# A nanobody against a FlgD/Vpr Ig-like domain

The target is a FlgD/Vpr Ig-like domain-containing protein from the FCB group of bacteria, possibly a single domain of it: MQIEEGLSITEKSGTRIGEFVLHQNYPNPFNPETVIEYQLPRAADVEISIFNLQGQKMTTLVQEYRSAGSHKIIWDGTDKYSQQVASGVYLYQLKIGKFMQVKKMMLLR

The starting binder is a 114-residue nanobody: QVQLVESGGGLVQAEGSLRLSCLVSGDVPSLAILGWYRQAPGKQREFVARIRGLDSTYYADSVRGRFTISKDNSKKTLYLQMGSLQPEDTAVYYCRLLGEGVYWGQGTQVTVSS

The two are predicted to dock like this:
């Protein structure tokens, strides 16, 4: 799987029509909680997932329909089996249909 | 917007059982992580158990095998079944939800007498 770091389509003050935005998480590095913010120019079915650098999906944080606007979700550094993941670099992905944006974050326990 | 209300605490003798409940109201993400934490007098709040979905559970070592976390989505209620209670389990127990934010209940007191 190829993952593009830090790429966003367009970022300007306020939300632009037709643009999805995935923000850099904060805090970064984090222990063990971080906030992931994203913006939707229109309502959509949103998937936010966490992967390790090997491309394995650790968990899905959001898998549901969300209204237009700004949103956030918190990750606590646990996987889909509710177990803590190790310190390291992780990827978080915003996926909406064919649109995809990925960023890196660092968990330091 | 999200509210958590714990109930079911009380006084129980050692080796006894209690079931705690946490009623969840408000708009809750489908993949929210729910859990129980506790705080004994003079100590920091500590993790007890968490659940994602129906059966993805994890427990602190001190309660594994004695406590069971579960939830009933139709009743919007998180449970903690506590068995083989010991005086060391005495604490205020808090329900926690991790979703679009971090939400805590007000806590319910559990006291285990010897």

The site combines target strands, at residues 59–66 and 72–74, with loops carrying Glu33 and the largely polar stretch from Asp76 to Gln83. All three of the binder's complementarity-determining regions (CDRs) reach it. Numbering is sequential along each chain and follows no antibody scheme. Every structure and outcome described here is computed, not measured.

## Step 1: Arg52Leu

Arg52, in the binder's CDR2, hydrogen-bonds to target Thr59 and Thr78. With leucine there, computed binding goes down sharply, and no reliable complex emerges. A shorter hydrocarbon side chain cannot donate these bonds, which probably explains the loss.

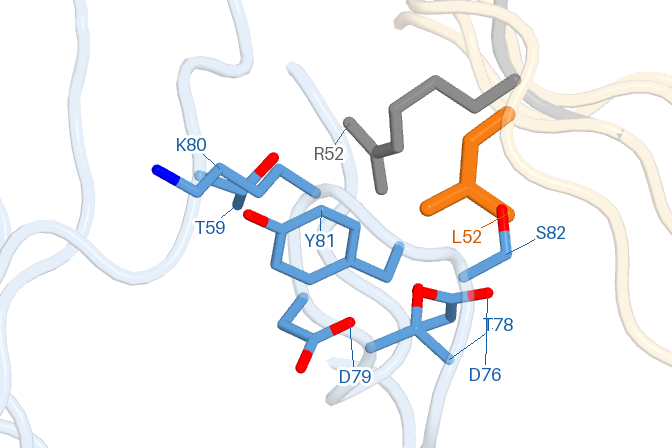
Arg52Leu laid onto the earlier pose near target Thr59 and Thr78, with the old side chain gray, the new one orange and target residues blue. The close-ups each come from a single predicted structure, whose polar contacts are dashed; the text goes by what most predictions agree on, which may be fewer bonds.

## Step 2: Gly101Leu

Gly101, in CDR3, only grazes target Ile74. The modelled interaction is essentially unchanged by leucine, which is not kept. The larger side chain also just brushes Ile74, so its nonpolar surface apparently goes unused.

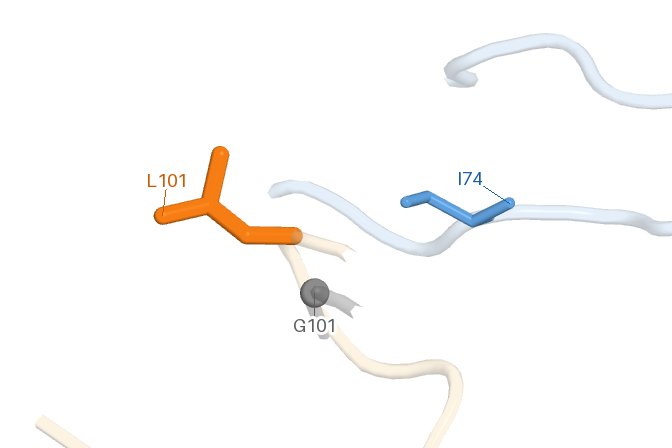
Gly101Leu beside target Ile74.

## Step 3: Leu31Ser

Leu31, in CDR1, rests against target Thr60 and Leu61. The serine variant is predicted to bind more weakly, and its placement is uncertain. A small polar residue is probably a poor substitute for leucine on this partly hydrophobic strand.

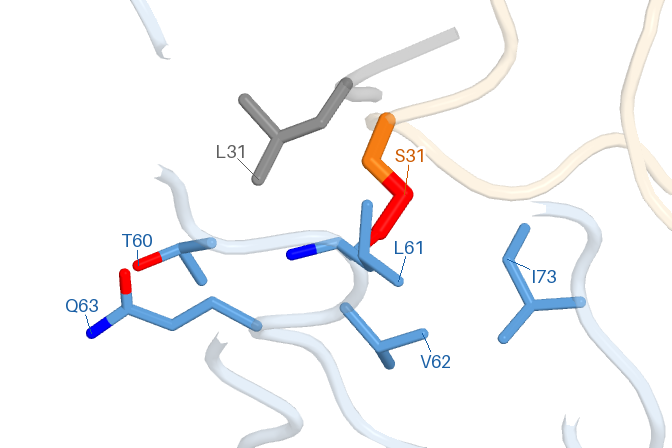
Leu31Ser with target Thr60, Leu61 and Val62.

## Step 4: Arg50Thr

Arg50, in CDR2, lies against target Thr78 and Ser82 and hydrogen-bonds to the Ser82 backbone. Threonine makes the modelled interaction much weaker, leaving no dependable binding geometry. It likely lacks the reach and the charged, hydrogen-donating tip that suit this loop.

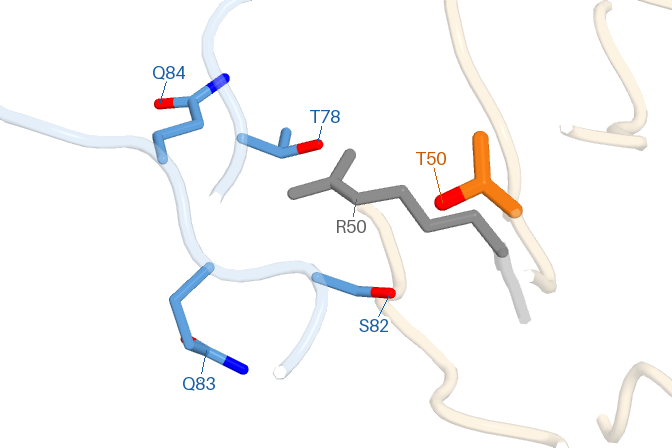
Arg50Thr near target Thr78 and Ser82.

## Step 5: Ser30Asp

Ser30, in CDR1, hydrogen-bonds to target Glu64 through both backbone and side chain. Computed binding goes down steeply with aspartate, and the complex is no longer well defined. Like charges may repel here, and the spot may also be too confined for a larger residue.

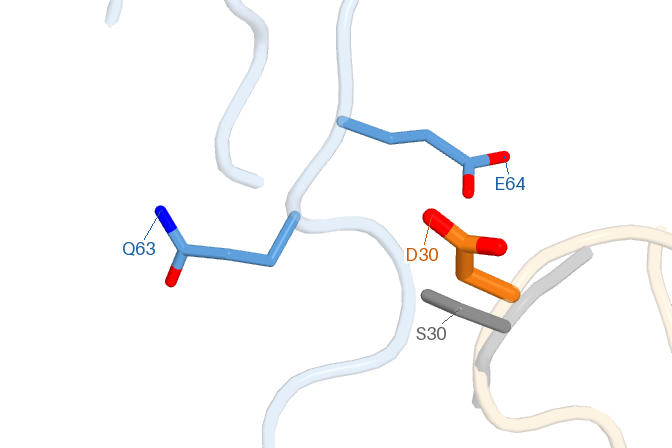
Ser30Asp laid onto the earlier pose beside target Gln63 and Glu64.

## Step 6: Thr57Tyr

Thr57, in CDR2, has only marginal contact with target Tyr81 and Ser82. The tyrosine variant is predicted to bind about as tightly and is set aside. Its ring remains peripheral, while binder Ser56 loses a hydrogen bond to the Tyr81 backbone. This side chain seems to contribute little.

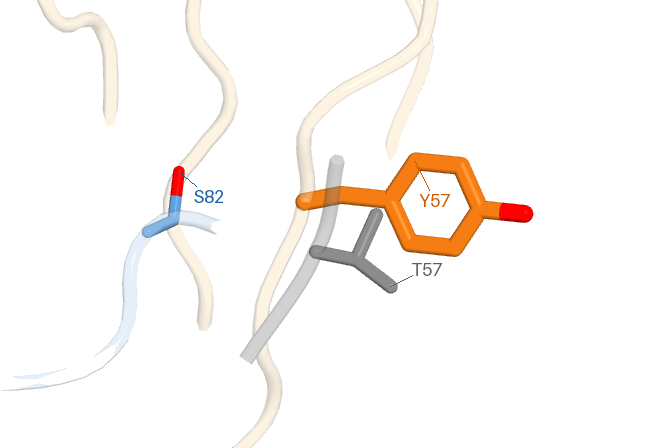
Thr57Tyr near target Ser82.

## Step 7: Leu98Gly

Leu98, in CDR3, packs against target Ile74 and Asp76. The glycine variant is predicted to bind far more weakly and cannot be placed with confidence. Removing the side chain presumably uncovers Ile74 and may also loosen the binder's loop.

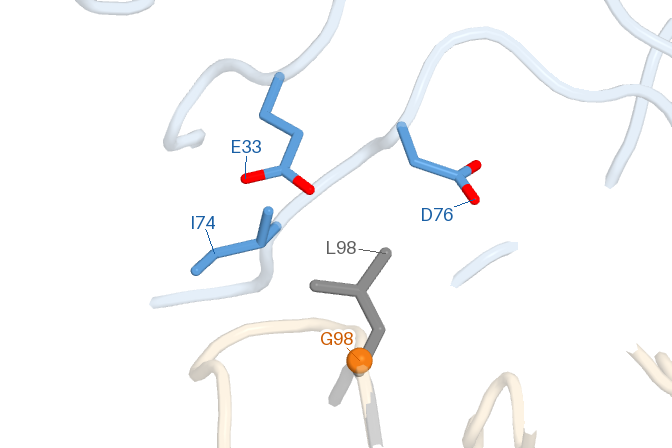
Leu98Gly laid onto the earlier pose near target Ile74 and Asp76.

## Step 8: Ser30Tyr

Tyrosine now replaces the binder's Ser30, the hydrogen-bonding partner of target Glu64. The modelled interaction gets much weaker, with no trustworthy arrangement of the chains. Tyrosine is neutral, so repulsion cannot account for both replacements here. The position more likely needs something small and uncharged.

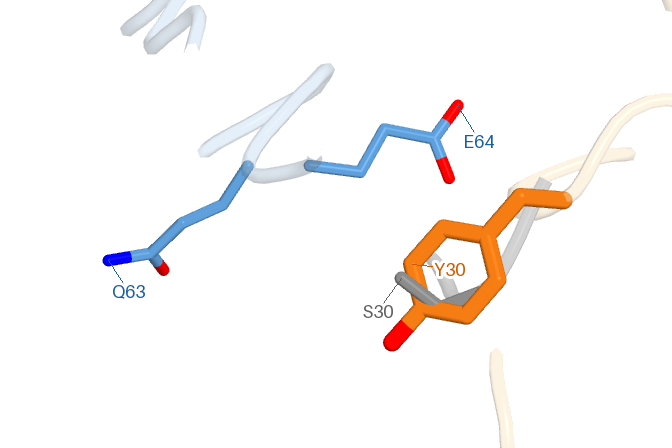
Ser30Tyr beside target Gln63 and Glu64.

## Step 9: Arg96Val

Arg96, in CDR3, forms a salt bridge with target Glu33. Valine sends computed binding far down and leaves the binder's position unresolved. Being short and neutral, it cannot pair with the carboxylate, which suggests that this charge pair is an anchor.

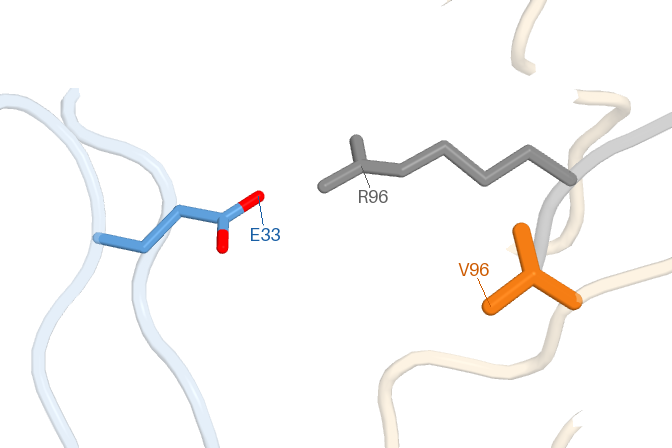
Arg96Val near target Glu33.

## Step 10: Tyr58Gly

Tyr58, in CDR2, leans on target Ser82 and Gln83. With glycine, the nanobody is predicted to bind more tightly, and this becomes the best design so far.

Gly58 hardly touches the target, but contacts appear elsewhere. Binder Leu31 packs on target Val62, binder Arg50 forms a salt bridge with target Asp76, and the backbone of binder Thr57 hydrogen-bonds to target Gln83. The ring may have been preventing a closer fit.

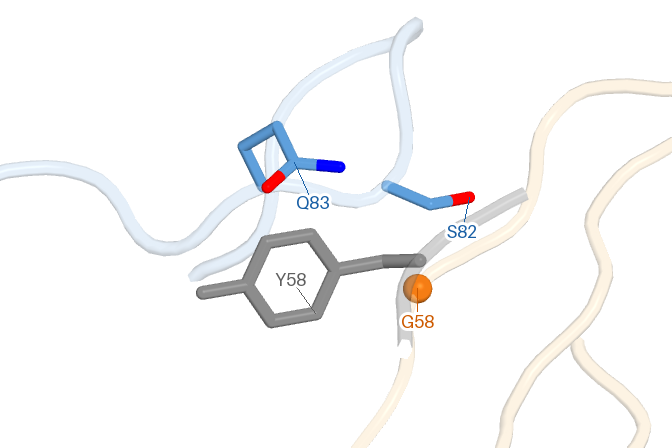
Tyr58Gly beside target Ser82 and Gln83.

## Step 11: Ser56Tyr and Gly58Arg

Ser56, in CDR2, packs on target Tyr81 and hydrogen-bonds to Ser82 and to the backbone from Lys80 to Ser82. Binder Gly58 skims target Ser82 and Gln83. With both replaced, computed binding goes down heavily and no convincing complex forms. Either larger side chain could crowd the target loop, and this step alone cannot separate them.

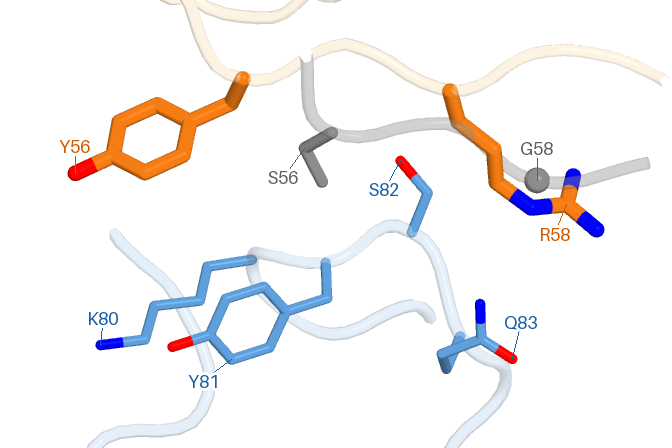
Ser56Tyr and Gly58Arg along target Lys80 to Gln83.

## Step 12: Ser56Tyr

Here only the binder's Ser56 changes, with its network of hydrogen bonds to target Lys80, Tyr81 and Ser82. The modelled interaction gets stronger, and the replacement is carried forward.

Tyr56 keeps the packing on target Tyr81 and a backbone hydrogen bond to Ser82. Serine's other bonds disappear, as does the backbone bond from binder Ser30 to target Glu64. Contact between two aromatic side chains plausibly outweighs these losses. The comparison also points to Arg58 as the cause of the previous drop.

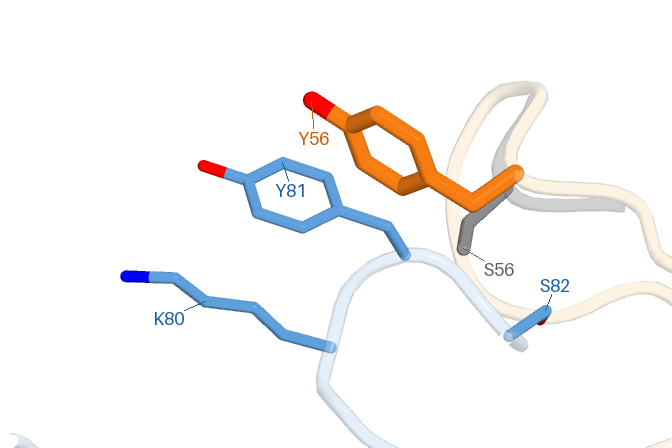
Ser56Tyr with target Lys80, Tyr81 and Ser82.

## Step 13: Arg52Thr

Binder Arg52 now hydrogen-bonds to target Thr59, Thr78 and the Asp79 backbone, forms a salt bridge with Asp76 and packs on Lys80. The threonine variant is predicted to bind much more weakly, without a settled pose. Polarity does no evident good: like leucine, threonine probably lacks the length and charge to join so many partners.

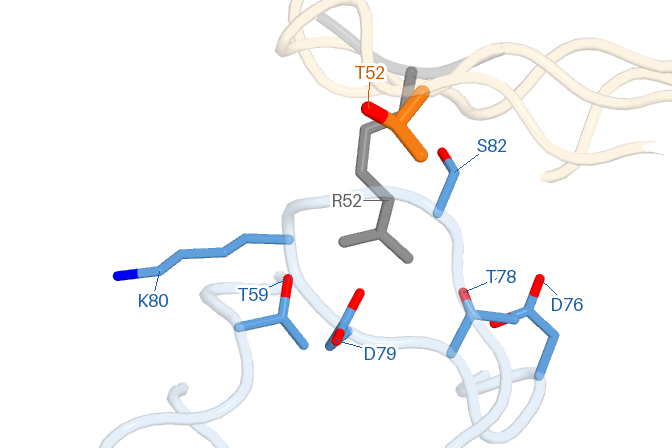
Arg52Thr laid onto the earlier pose among target Thr59, Asp76, Thr78 and Asp79.

## Step 14: Tyr56Arg

Binder Tyr56 lies against target Tyr81, with its backbone bonded to Ser82. Arginine makes computed binding go down markedly. The backbone bond survives, but the packing is gone, and binder Arg52 loses contacts with target Thr78, Asp79 and Lys80. Another positive charge near binder Arg52 and target Lys80 may disturb a spot that accepts neutral serine or tyrosine.

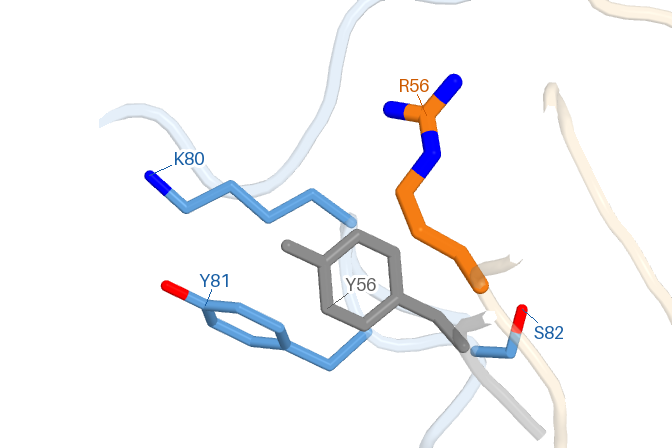
Tyr56Arg beside target Lys80, Tyr81 and Ser82.

## Step 15: Arg50Gln

Binder Arg50 packs on target Thr78 and Ser82 and bonds to the Ser82 backbone. With glutamine, the modelled interaction gets far weaker.

Gln50 still touches and hydrogen-bonds to Ser82, but no longer packs on Thr78. Binder Tyr56 and Thr57 lose their backbone bonds to the target, and contact with target Lys80 passes from binder Arg52 to Tyr56. Binder Ser30 regains its backbone bond to target Glu64. As with threonine, a shorter, neutral residue seems unable to hold CDR2 in place.

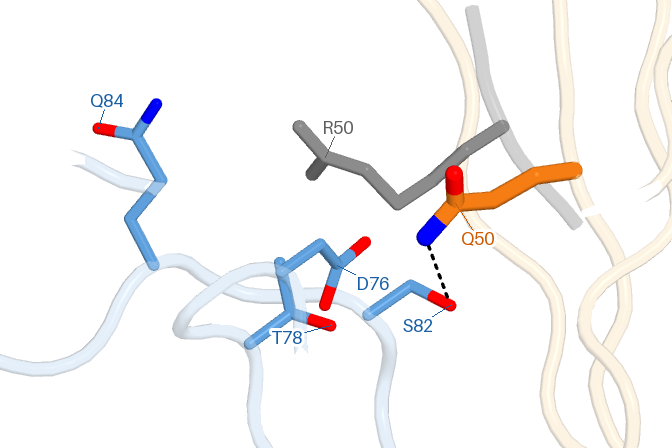
Arg50Gln near target Asp76, Thr78 and Ser82.

## Step 16: Gly58Ile

Binder Gly58 sits at the fringe of target Ser82 and Gln83. The isoleucine variant is predicted to bind far more weakly, and its docking is unreliable. Aromatic, charged and branched residues have all fared worse than glycine, suggesting a need for clearance or backbone flexibility.

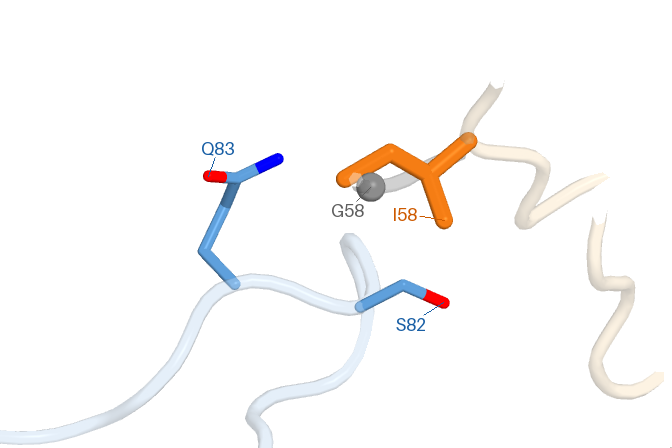
Gly58Ile beside target Ser82 and Gln83.

## Step 17: Gly99Trp

Gly99, in CDR3, makes a backbone-to-backbone hydrogen bond with target Ile74. Computed binding goes up with tryptophan, giving a new best design so far.

Trp99 preserves that bond and packs on target Leu61, Val62, Glu64 and Ile73. Binder Ser30 loses its side-chain bond to Glu64, and binder Leu31 leaves Leu61. The broad indole ring likely more than compensates by covering a mostly hydrophobic patch.

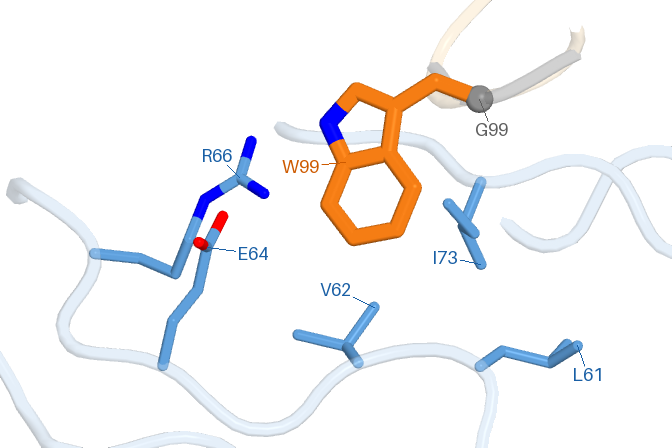
Gly99Trp against target Leu61, Val62, Glu64 and Ile73.

## Step 18: Gly101Ser and Val102Tyr

In CDR3, Gly101 brushes target Ile74, and Val102 lightly touches target Glu33 and Ile74. The double variant is predicted to bind more tightly, and both replacements are kept.

Ser101 only grazes target Lys72 and Ile74. Tyr102 packs on Glu33 and Ile74 and hydrogen-bonds to Glu33, as suits a nonpolar ring with a polar tip. These contacts are suggestive, but neither replacement is tested alone, so the gain belongs to the pair.

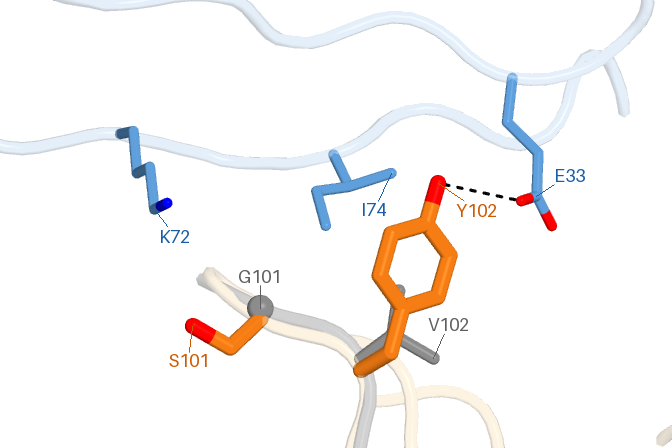
Gly101Ser and Val102Tyr near target Glu33, Lys72 and Ile74.

## What this target wants from a binder

The best design overall carries Ser56Tyr, Tyr58Gly, Gly99Trp, Gly101Ser and Val102Tyr: QVQLVESGGGLVQAEGSLRLSCLVSGDVPSLAILGWYRQAPGKQREFVARIRGLDYTGYADSVRGRFTISKDNSKKTLYLQMGSLQPEDTAVYYCRLLWESYYWGQGTQVTVSS

It is predicted to bind far more tightly than the starting nanobody, with a confidently modelled interface.

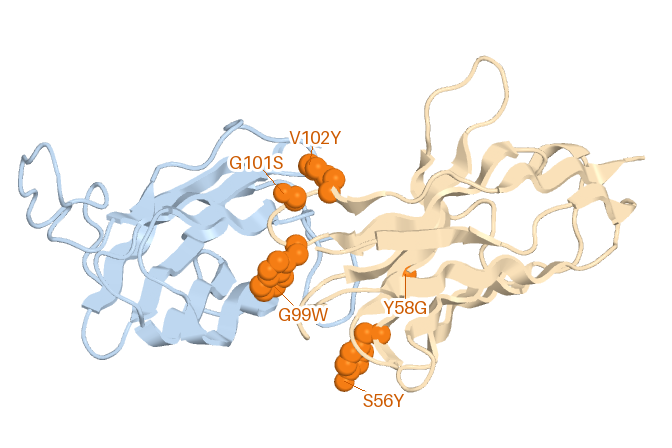
The final complex, with the target pale blue, the binder pale orange and side chains that differ from the start as orange spheres.

The predictions favor three long, positive side chains on the binder. Arg50 and Arg52 pair with target Asp76 and engage the surrounding loop, while Arg96 pairs with target Glu33. Every neutral replacement tried at these positions sharply lowers computed binding.

They also favor nonpolar cover for the target's strands: binder Leu31 over Thr60, Val62 and Gln63, binder Leu98 over Ile74, and binder Trp99 over Leu61, Val62 and Ile73. Binder Tyr56 suits target Tyr81, and binder Tyr102, introduced with Ser101, spans target Glu33 and Ile74.

Small residues are preferred at binder positions 30 and 58, serine and glycine respectively, although neither makes a substantial contact in the final model. The changes to avoid, by these predictions, are bulk at either position, negative charge at 30, positive charge at 56, and trimming the leucines at 31 and 98. Added bulk at 57 or 101 makes little computed difference.